User: The target is a cupin domain-containing protein from Pseudomonadota, and the binder is a nanobody, numbered sequentially along its chain.

Target: MVYQILDKSWRDRNLQWEPYSCDGRKQVEIFWLYDDRANGVGPCAALLRYTPGAFVPTHLHVGTELILVLEGELTNDSGCHSAGTLEICPAGSAHSLSSTQGCVFLVIWEQPVQLLSEPI

Starting design: QVQLVESGGGLVQAGGSLRLSCAASGFTSDILAMAWYRQAPGKEREWVAAILIKGNETKYADSVKGRFTISRDNAKNTVYLQMNSLKPEDTAVYYCYVLNKNKYWGQGTQVTVSA

Computed backbone of the complex, before any changes:
Amino acid sequence: MVYQILDKSWRDRNLQWEPYSCDGRKQVEIFWLYDDRANGVGPCAALLRYTPGAFVPTHLHVGTELILVLEGELTNDSGCHSAGTLEICPAGSAHSLSSTQGCVFLVIWEQPVQLLSEPI
Amino acid sequence: QVQLVESGGGLVQAGGSLRLSCAASGFTSDILAMAWYRQAPGKEREWVAAILIKGNETKYADSVKGRFTISRDNAKNTVYLQMNSLKPEDTAVYYCYVLNKNKYWGQGTQVTVSA
């Protein structure tokens, strides 16, 4: 399957966003690219859409997480990052994520994350 | 064989303190993070505190920040949770969590805080 993820018109025509609220996520939507997990272990990848005011609480990276910002701005513990920014989150690191104005980004998880923040 | 042994739980009056310990043994790869979670009756397990090994960085849930301190002893592979100014809402089973390439959970230690 070939995805033209840098082309906004392509994304608008071809993506069907679903709500994604697990791990304490608020105002987050997902489009799955692949999900090769078995028994809660293994890699997956998606496009995520944060609507304005979205927030994801602090989580631990069990495996490496790769984030590429495609549209808007994504805020993490080191600042605010615009489209074209690539972040590599090594295993054993942790961050929280938010977006005041909203954003779209590619995420690749080597492993599912572990929530460190309090669930409500 | 991996083992996590929690200790230090018990009964304490509100305003009191307890120190939890978790001794980790049998790990063959580097520990990446150690944490404490808790579960009160009828509630979901919730995160309390974590220590990220590489940077020796600590993180806390908002409900315990300023009252609880996580620390570790690298020589013994032991993680501690110093719990001060305890409240009845801190009553729960406290679980040790250790991450290397796999996730490991302790069996839990009961903390009960009386009014």

How does the nanobody sit?

Expert: The prediction cannot place it reliably on the target. All the structures and binding effects discussed here are computed, and none is an experimental measurement.

User: What happens with A33S in CDR1, plus L99V and K101G in CDR3?

Expert: This variant scores below the starting design. Neither has a dependable placement, so contacts cannot explain the difference. The start remains the reference, our best design so far.

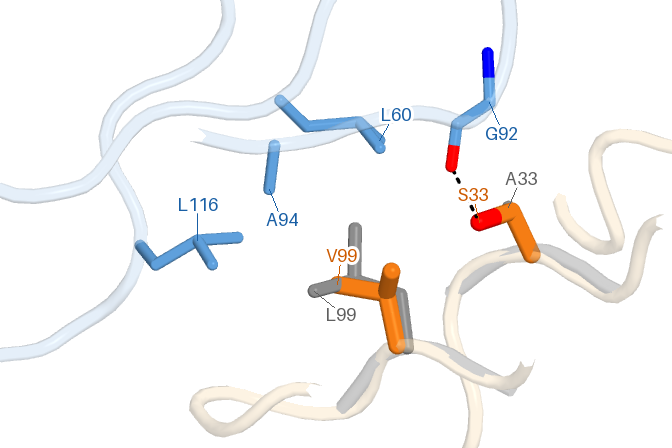
L99V and A33S near target L60, G92 and A94, with the old binder overlaid on the new pose, old side chains gray, new ones orange and target residues blue. Throughout, dashed lines are the polar contacts of just the one model drawn; the text counts only contacts that most of the models share.

User: And K54I in CDR2, with K101G and K103Y in CDR3?

Expert: That is a large predicted gain, and it becomes the reference. The nanobody now has a defined position: its Y103 rests against target V62, G101 grazes that valine, and I54 makes no lasting contact. Removing charged lysines may suit this nonpolar patch, but the credit cannot be divided among the mutations.

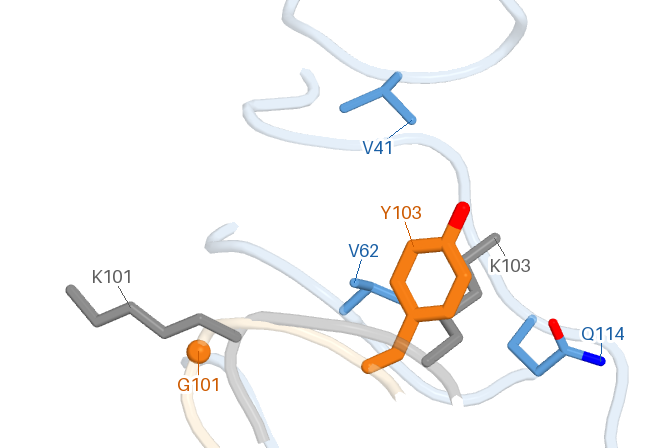
K103Y and K101G with target V41, V62 and Q114.

User: What about L32W and A33M in CDR1?

Expert: The pair comes out far behind in the prediction. In the reference, binder L32 lies against target A91 and binder A33 against target L60. With both enlarged, the placement becomes uncertain, perhaps through crowding.

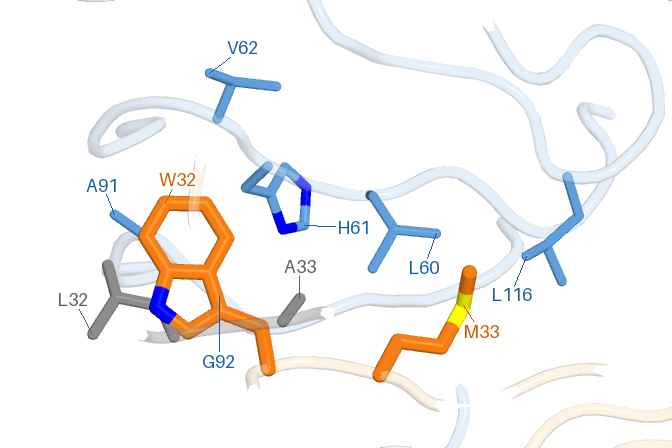
L32W and A33M with target L60, A91 and G92.

User: How does Y103Q do?

Expert: It scores above the reference and replaces it. Glutamine leans on target V62 just as tyrosine does, so the aromatic ring seems unnecessary. The contacts do not reveal why glutamine does better.

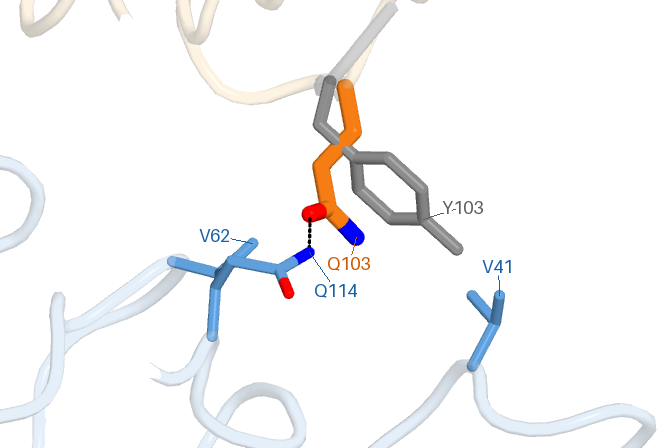
Y103Q with target V41, V62 and Q114.

User: Next, G55E in CDR2 together with L99V?

Expert: These are expected to enhance affinity, and both are carried forward. Binder G55 has no persistent contact, whereas E55 reaches target S93 and hydrogen-bonds to the backbone of target A94. V99 keeps the leucine's contacts with target L60 and V62, and the backbone of binder D62 gains a hydrogen bond to target E118. Glutamate's reach to the target strand is a plausible cause, though it is not tested alone.

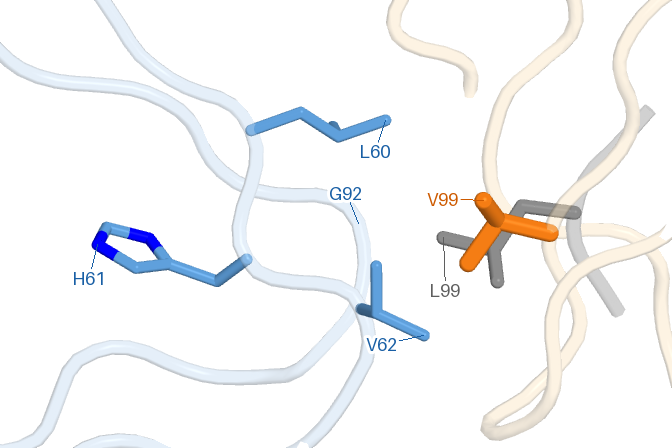
L99V with target L60, V62 and G92.

User: And shortening that position with V99A?

Expert: It scores about level with the reference, which keeps V99. Alanine gives up target V62 and only brushes target L60, while binder L32 picks up target G92, possibly compensating.

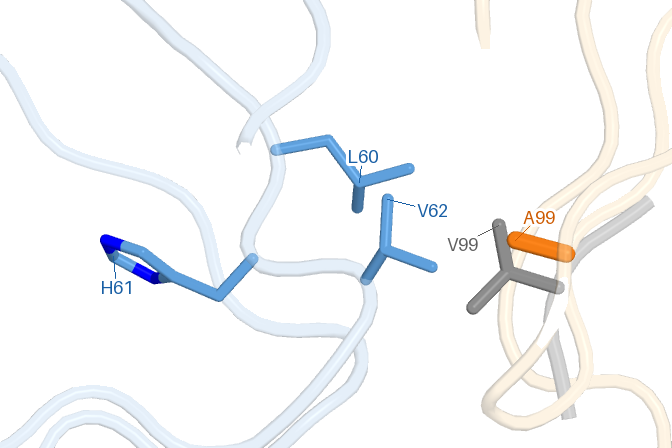
V99A with target L60, H61 and V62.

User: What does Y97W do in CDR3?

Expert: It brings a predicted loss. Tyrosine lies against target L60 and Q114, and tryptophan keeps these while adding target V62. The extra contact does not translate into a better result, for reasons the contacts leave unclear.

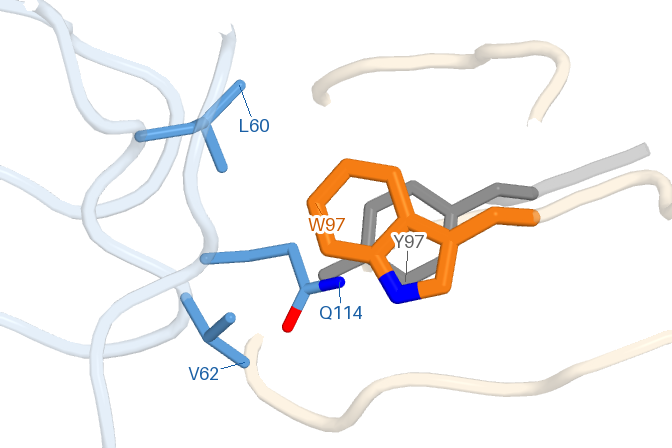
Y97W with target L60, V62 and Q114.

User: How about N102Q, in the same loop?

Expert: The prediction is essentially unchanged, so N102 stays. Asparagine lightly touches target V62 and Q111, and the longer glutamine skims only V62. Binder I54 also meets target S93, with no net benefit.

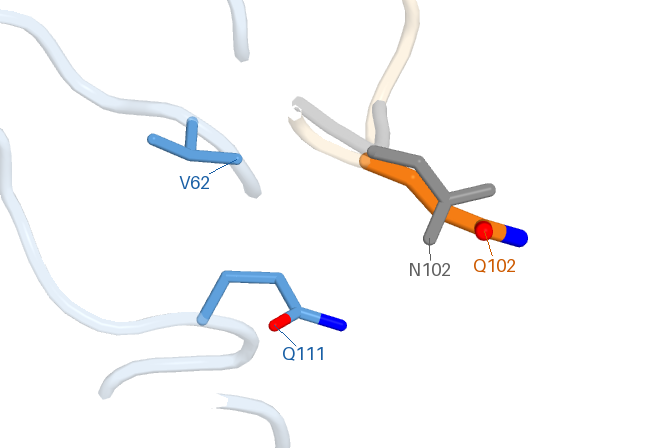
N102Q with target V62 and Q111.

User: And Q103P?

Expert: Proline comes out ahead in the prediction, giving a new reference. It keeps glutamine's contact with target V62 and adds target V41. The backbone of binder G101 and the neighboring N102 now hydrogen-bond to target Q111, although binder Y97 loses target L60. The nonpolar ring suits the valines, and its rigidity may hold CDR3 in a shape that favors those bonds.

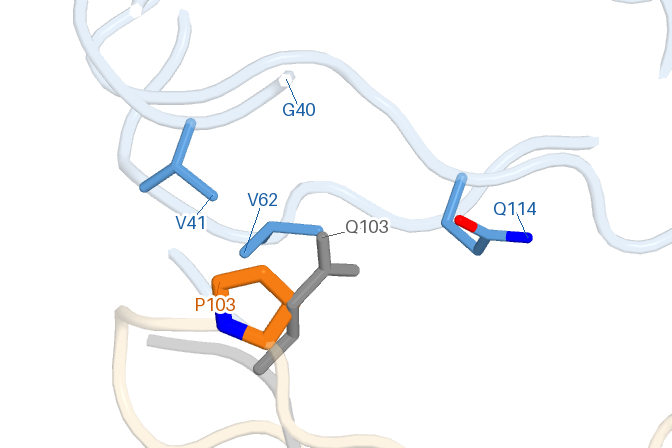
Q103P with target V41, V62 and Q114.

User: What comes of L32G, A33L and Y97F together?

Expert: They are expected to reduce affinity sharply. The reference sets these positions against target A91, L60 and Q114, respectively, but the variant has no reliable placement. A gap at 32, bulk at 33 or the missing hydroxyl at 97 could each contribute.

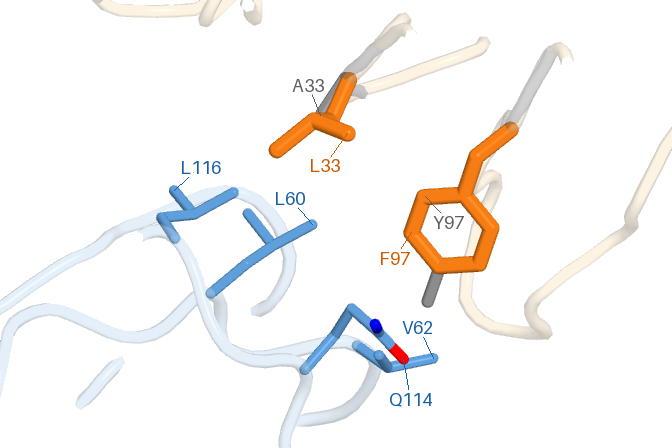
Y97F and A33L near target L60, V62 and Q114, with the variant overlaid on the reference pose.

User: And L32Y, E55D and G101S?

Expert: This variant scores far below the reference. Its position is too uncertain to confirm the reference's contacts: binder L32 with target A91, E55 with target S93 and A94, and G101 with target Q111. Aspartate may be too short, or serine may restrict a backbone that needs glycine, but neither idea is isolated.

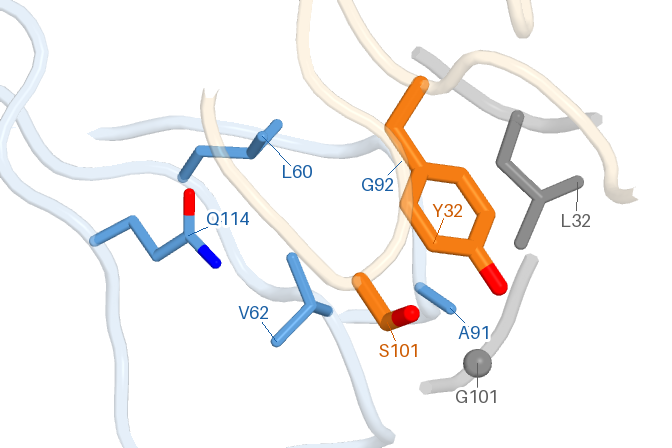
L32Y and G101S with target V62, A91 and G92.

User: Suppose L32Y comes with Y97F and, in CDR2, L52R?

Expert: The result is a large predicted loss. Y32 extends from target A91 to G92, and F97 still meets target Q114. Where binder L52 only brushes the surface, arginine hydrogen-bonds to the backbone of target G92 and lies against target S93 and A94. Binder E55 loses its hold on those last residues, so arginine may be displacing it. Binder E46 also no longer sits near the like-charged target E118, but any relief is not enough.

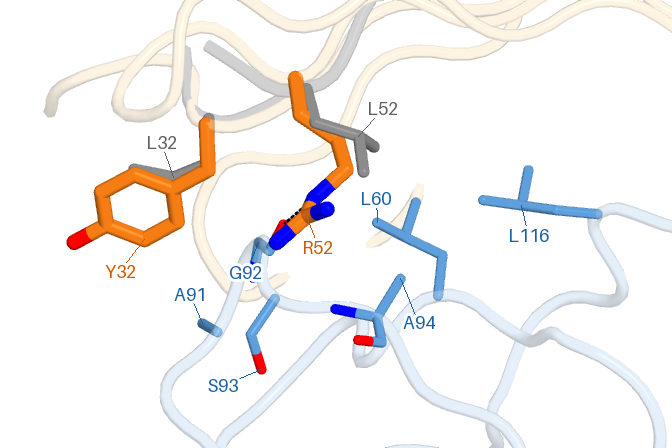
L52R and L32Y with target A91, G92, S93 and A94.

User: What about G101S with P103Y?

Expert: It falls far behind in the prediction and cannot be placed with confidence. In the reference, G101 bonds to target Q111 and P103 touches target V41 and V62. Tyrosine at 103 is compatible with a defined position in an earlier design, which casts some suspicion on serine, though losing proline probably costs something too.

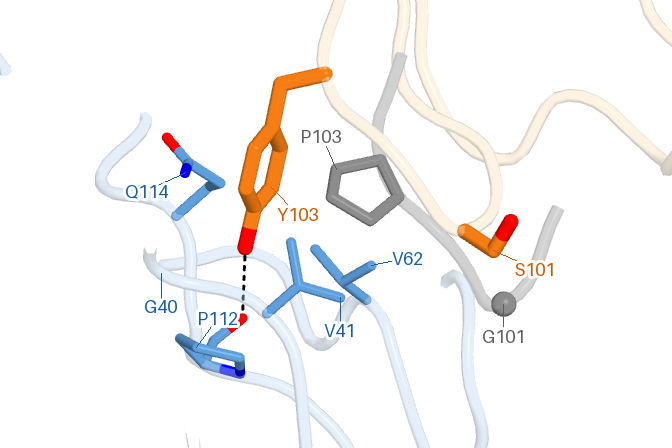
G101S and P103Y with target V41, V62 and Q114.

User: And a pair of phenylalanines, L32F and V99F?

Expert: They score far below the reference. F32 trades target A91 for G92, while F99 spreads beyond target L60 and V62 to A91 and G92. Binder L52, E55 and Y97 gain contacts, but the CDR3 hydrogen bonds to target Q111 disappear, as does binder E46's contact with target P119. The rings may be pushing the loop out of position.

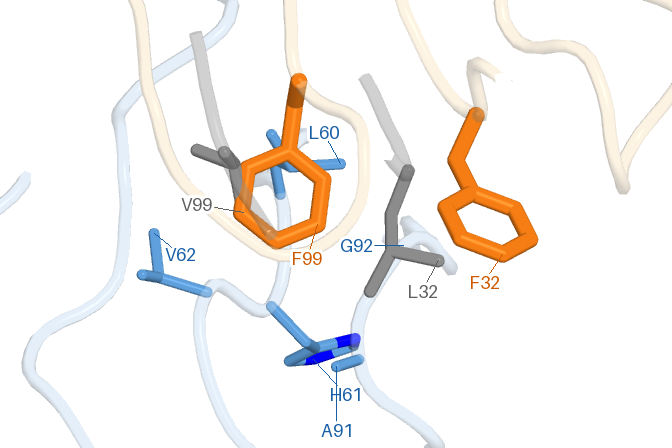
V99F and L32F with target L60, V62, A91 and G92.

User: What does V99F do alone?

Expert: It too gives a large predicted loss. Valine fits against target L60 and V62, whereas phenylalanine leaves the nanobody without a settled position. Since leucine, valine and alanine are all accommodated here, the ring is probably too bulky.

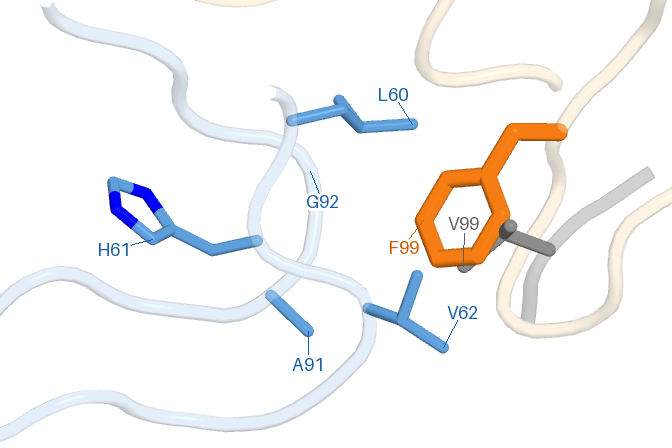
V99F with target L60, V62 and A91.

User: How do L32Y and L52Y fare?

Expert: They are expected to reduce affinity. Y32 adds target L60, V62 and G92 to A91, and Y52 replaces leucine's light touch with firmer contact on target T58, L60, A94 and L116. The nanobody shifts, however. Its framework Y37 loses target Q114 and the L115 backbone, bonding to the L116 backbone instead, while binder Y97 bonds to target Q114. The new arrangement apparently fails to make up for the old.

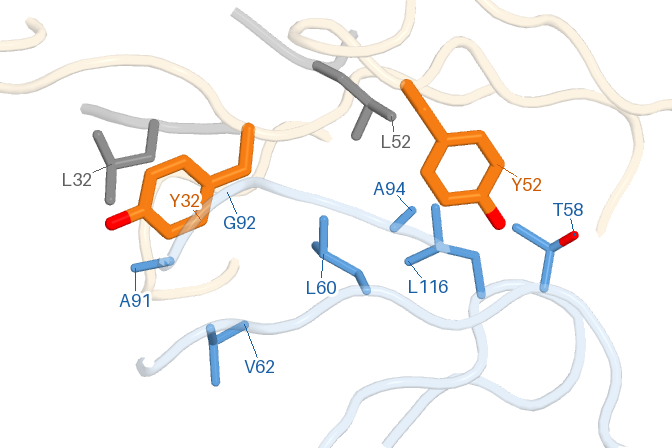
L32Y and L52Y with target T58, L60, A91 and A94.

User: And L32M, L52I and E55S?

Expert: That combination comes out far behind in the prediction. M32 leaves target A91 for L60, V62 and G92, and I52 settles against target A94, but S55 keeps none of glutamate's contacts. The nanobody shifts, with its W47 and W105 gaining contacts while Y37 loses target Q114. Losing the E55 and Y37 anchors may explain the drop, though no single mutation can be blamed.

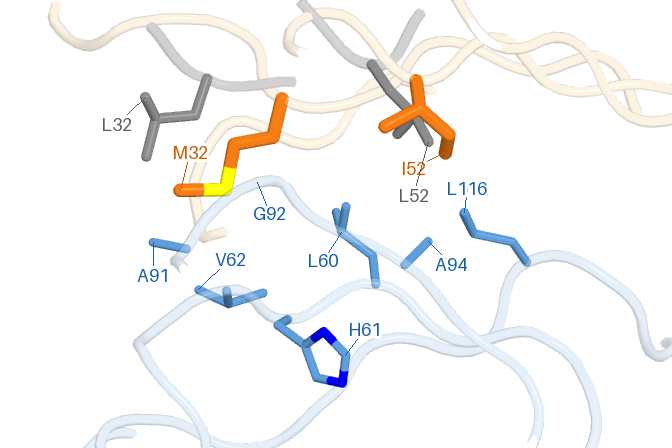
L32M and L52I with target L60, V62, G92 and A94.

User: Which design is best overall?

Expert: The reference established by Q103P. Relative to the start it carries K54I, G55E, L99V, K101G and K103P, and it scores far higher, with a confidently predicted interface.

Final design: QVQLVESGGGLVQAGGSLRLSCAASGFTSDILAMAWYRQAPGKEREWVAAILIIENETKYADSVKGRFTISRDNAKNTVYLQMNSLKPEDTAVYYCYVVNGNPYWGQGTQVTVSA

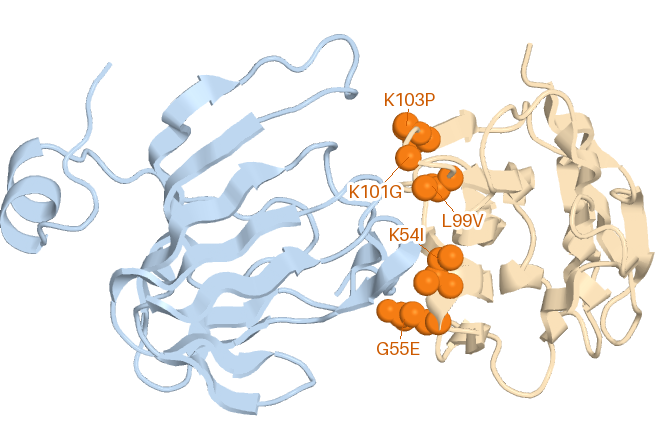
The final complex, with the target pale blue, the binder pale orange and the side chains that differ from the start as orange spheres.

User: So what does this target want from a binder?

Expert: The predictions favor compact, nonpolar side chains against the target's V41, L60 and V62: alanine at binder position 33, valine or alanine at 99, and proline at 103. Binder L32 covers target A91, and every variant replacing it scores lower, though always alongside other mutations.

Polar contacts surround that patch. Binder G101 and N102 bond to target Q111, and the long glutamate at 55 reaches the target's A94 backbone. Binder Y97 lies against target Q114, where it is preferred to tryptophan.

The framework carries much of the rest. Binder Y37 and W105 meet target Q114, W47 and A50 meet target L116, and binder residues 61 to 63 engage target E118, despite the like charges of binder E46 and D62 nearby.

The predictions argue against phenylalanine at 99 and, less directly, against bulk at 32, 33 and 52, serine at 101, or a shorter residue at 55. Above all, they disfavor added contacts that come at the expense of the hydrogen bonds to target Q111, Q114 and A94.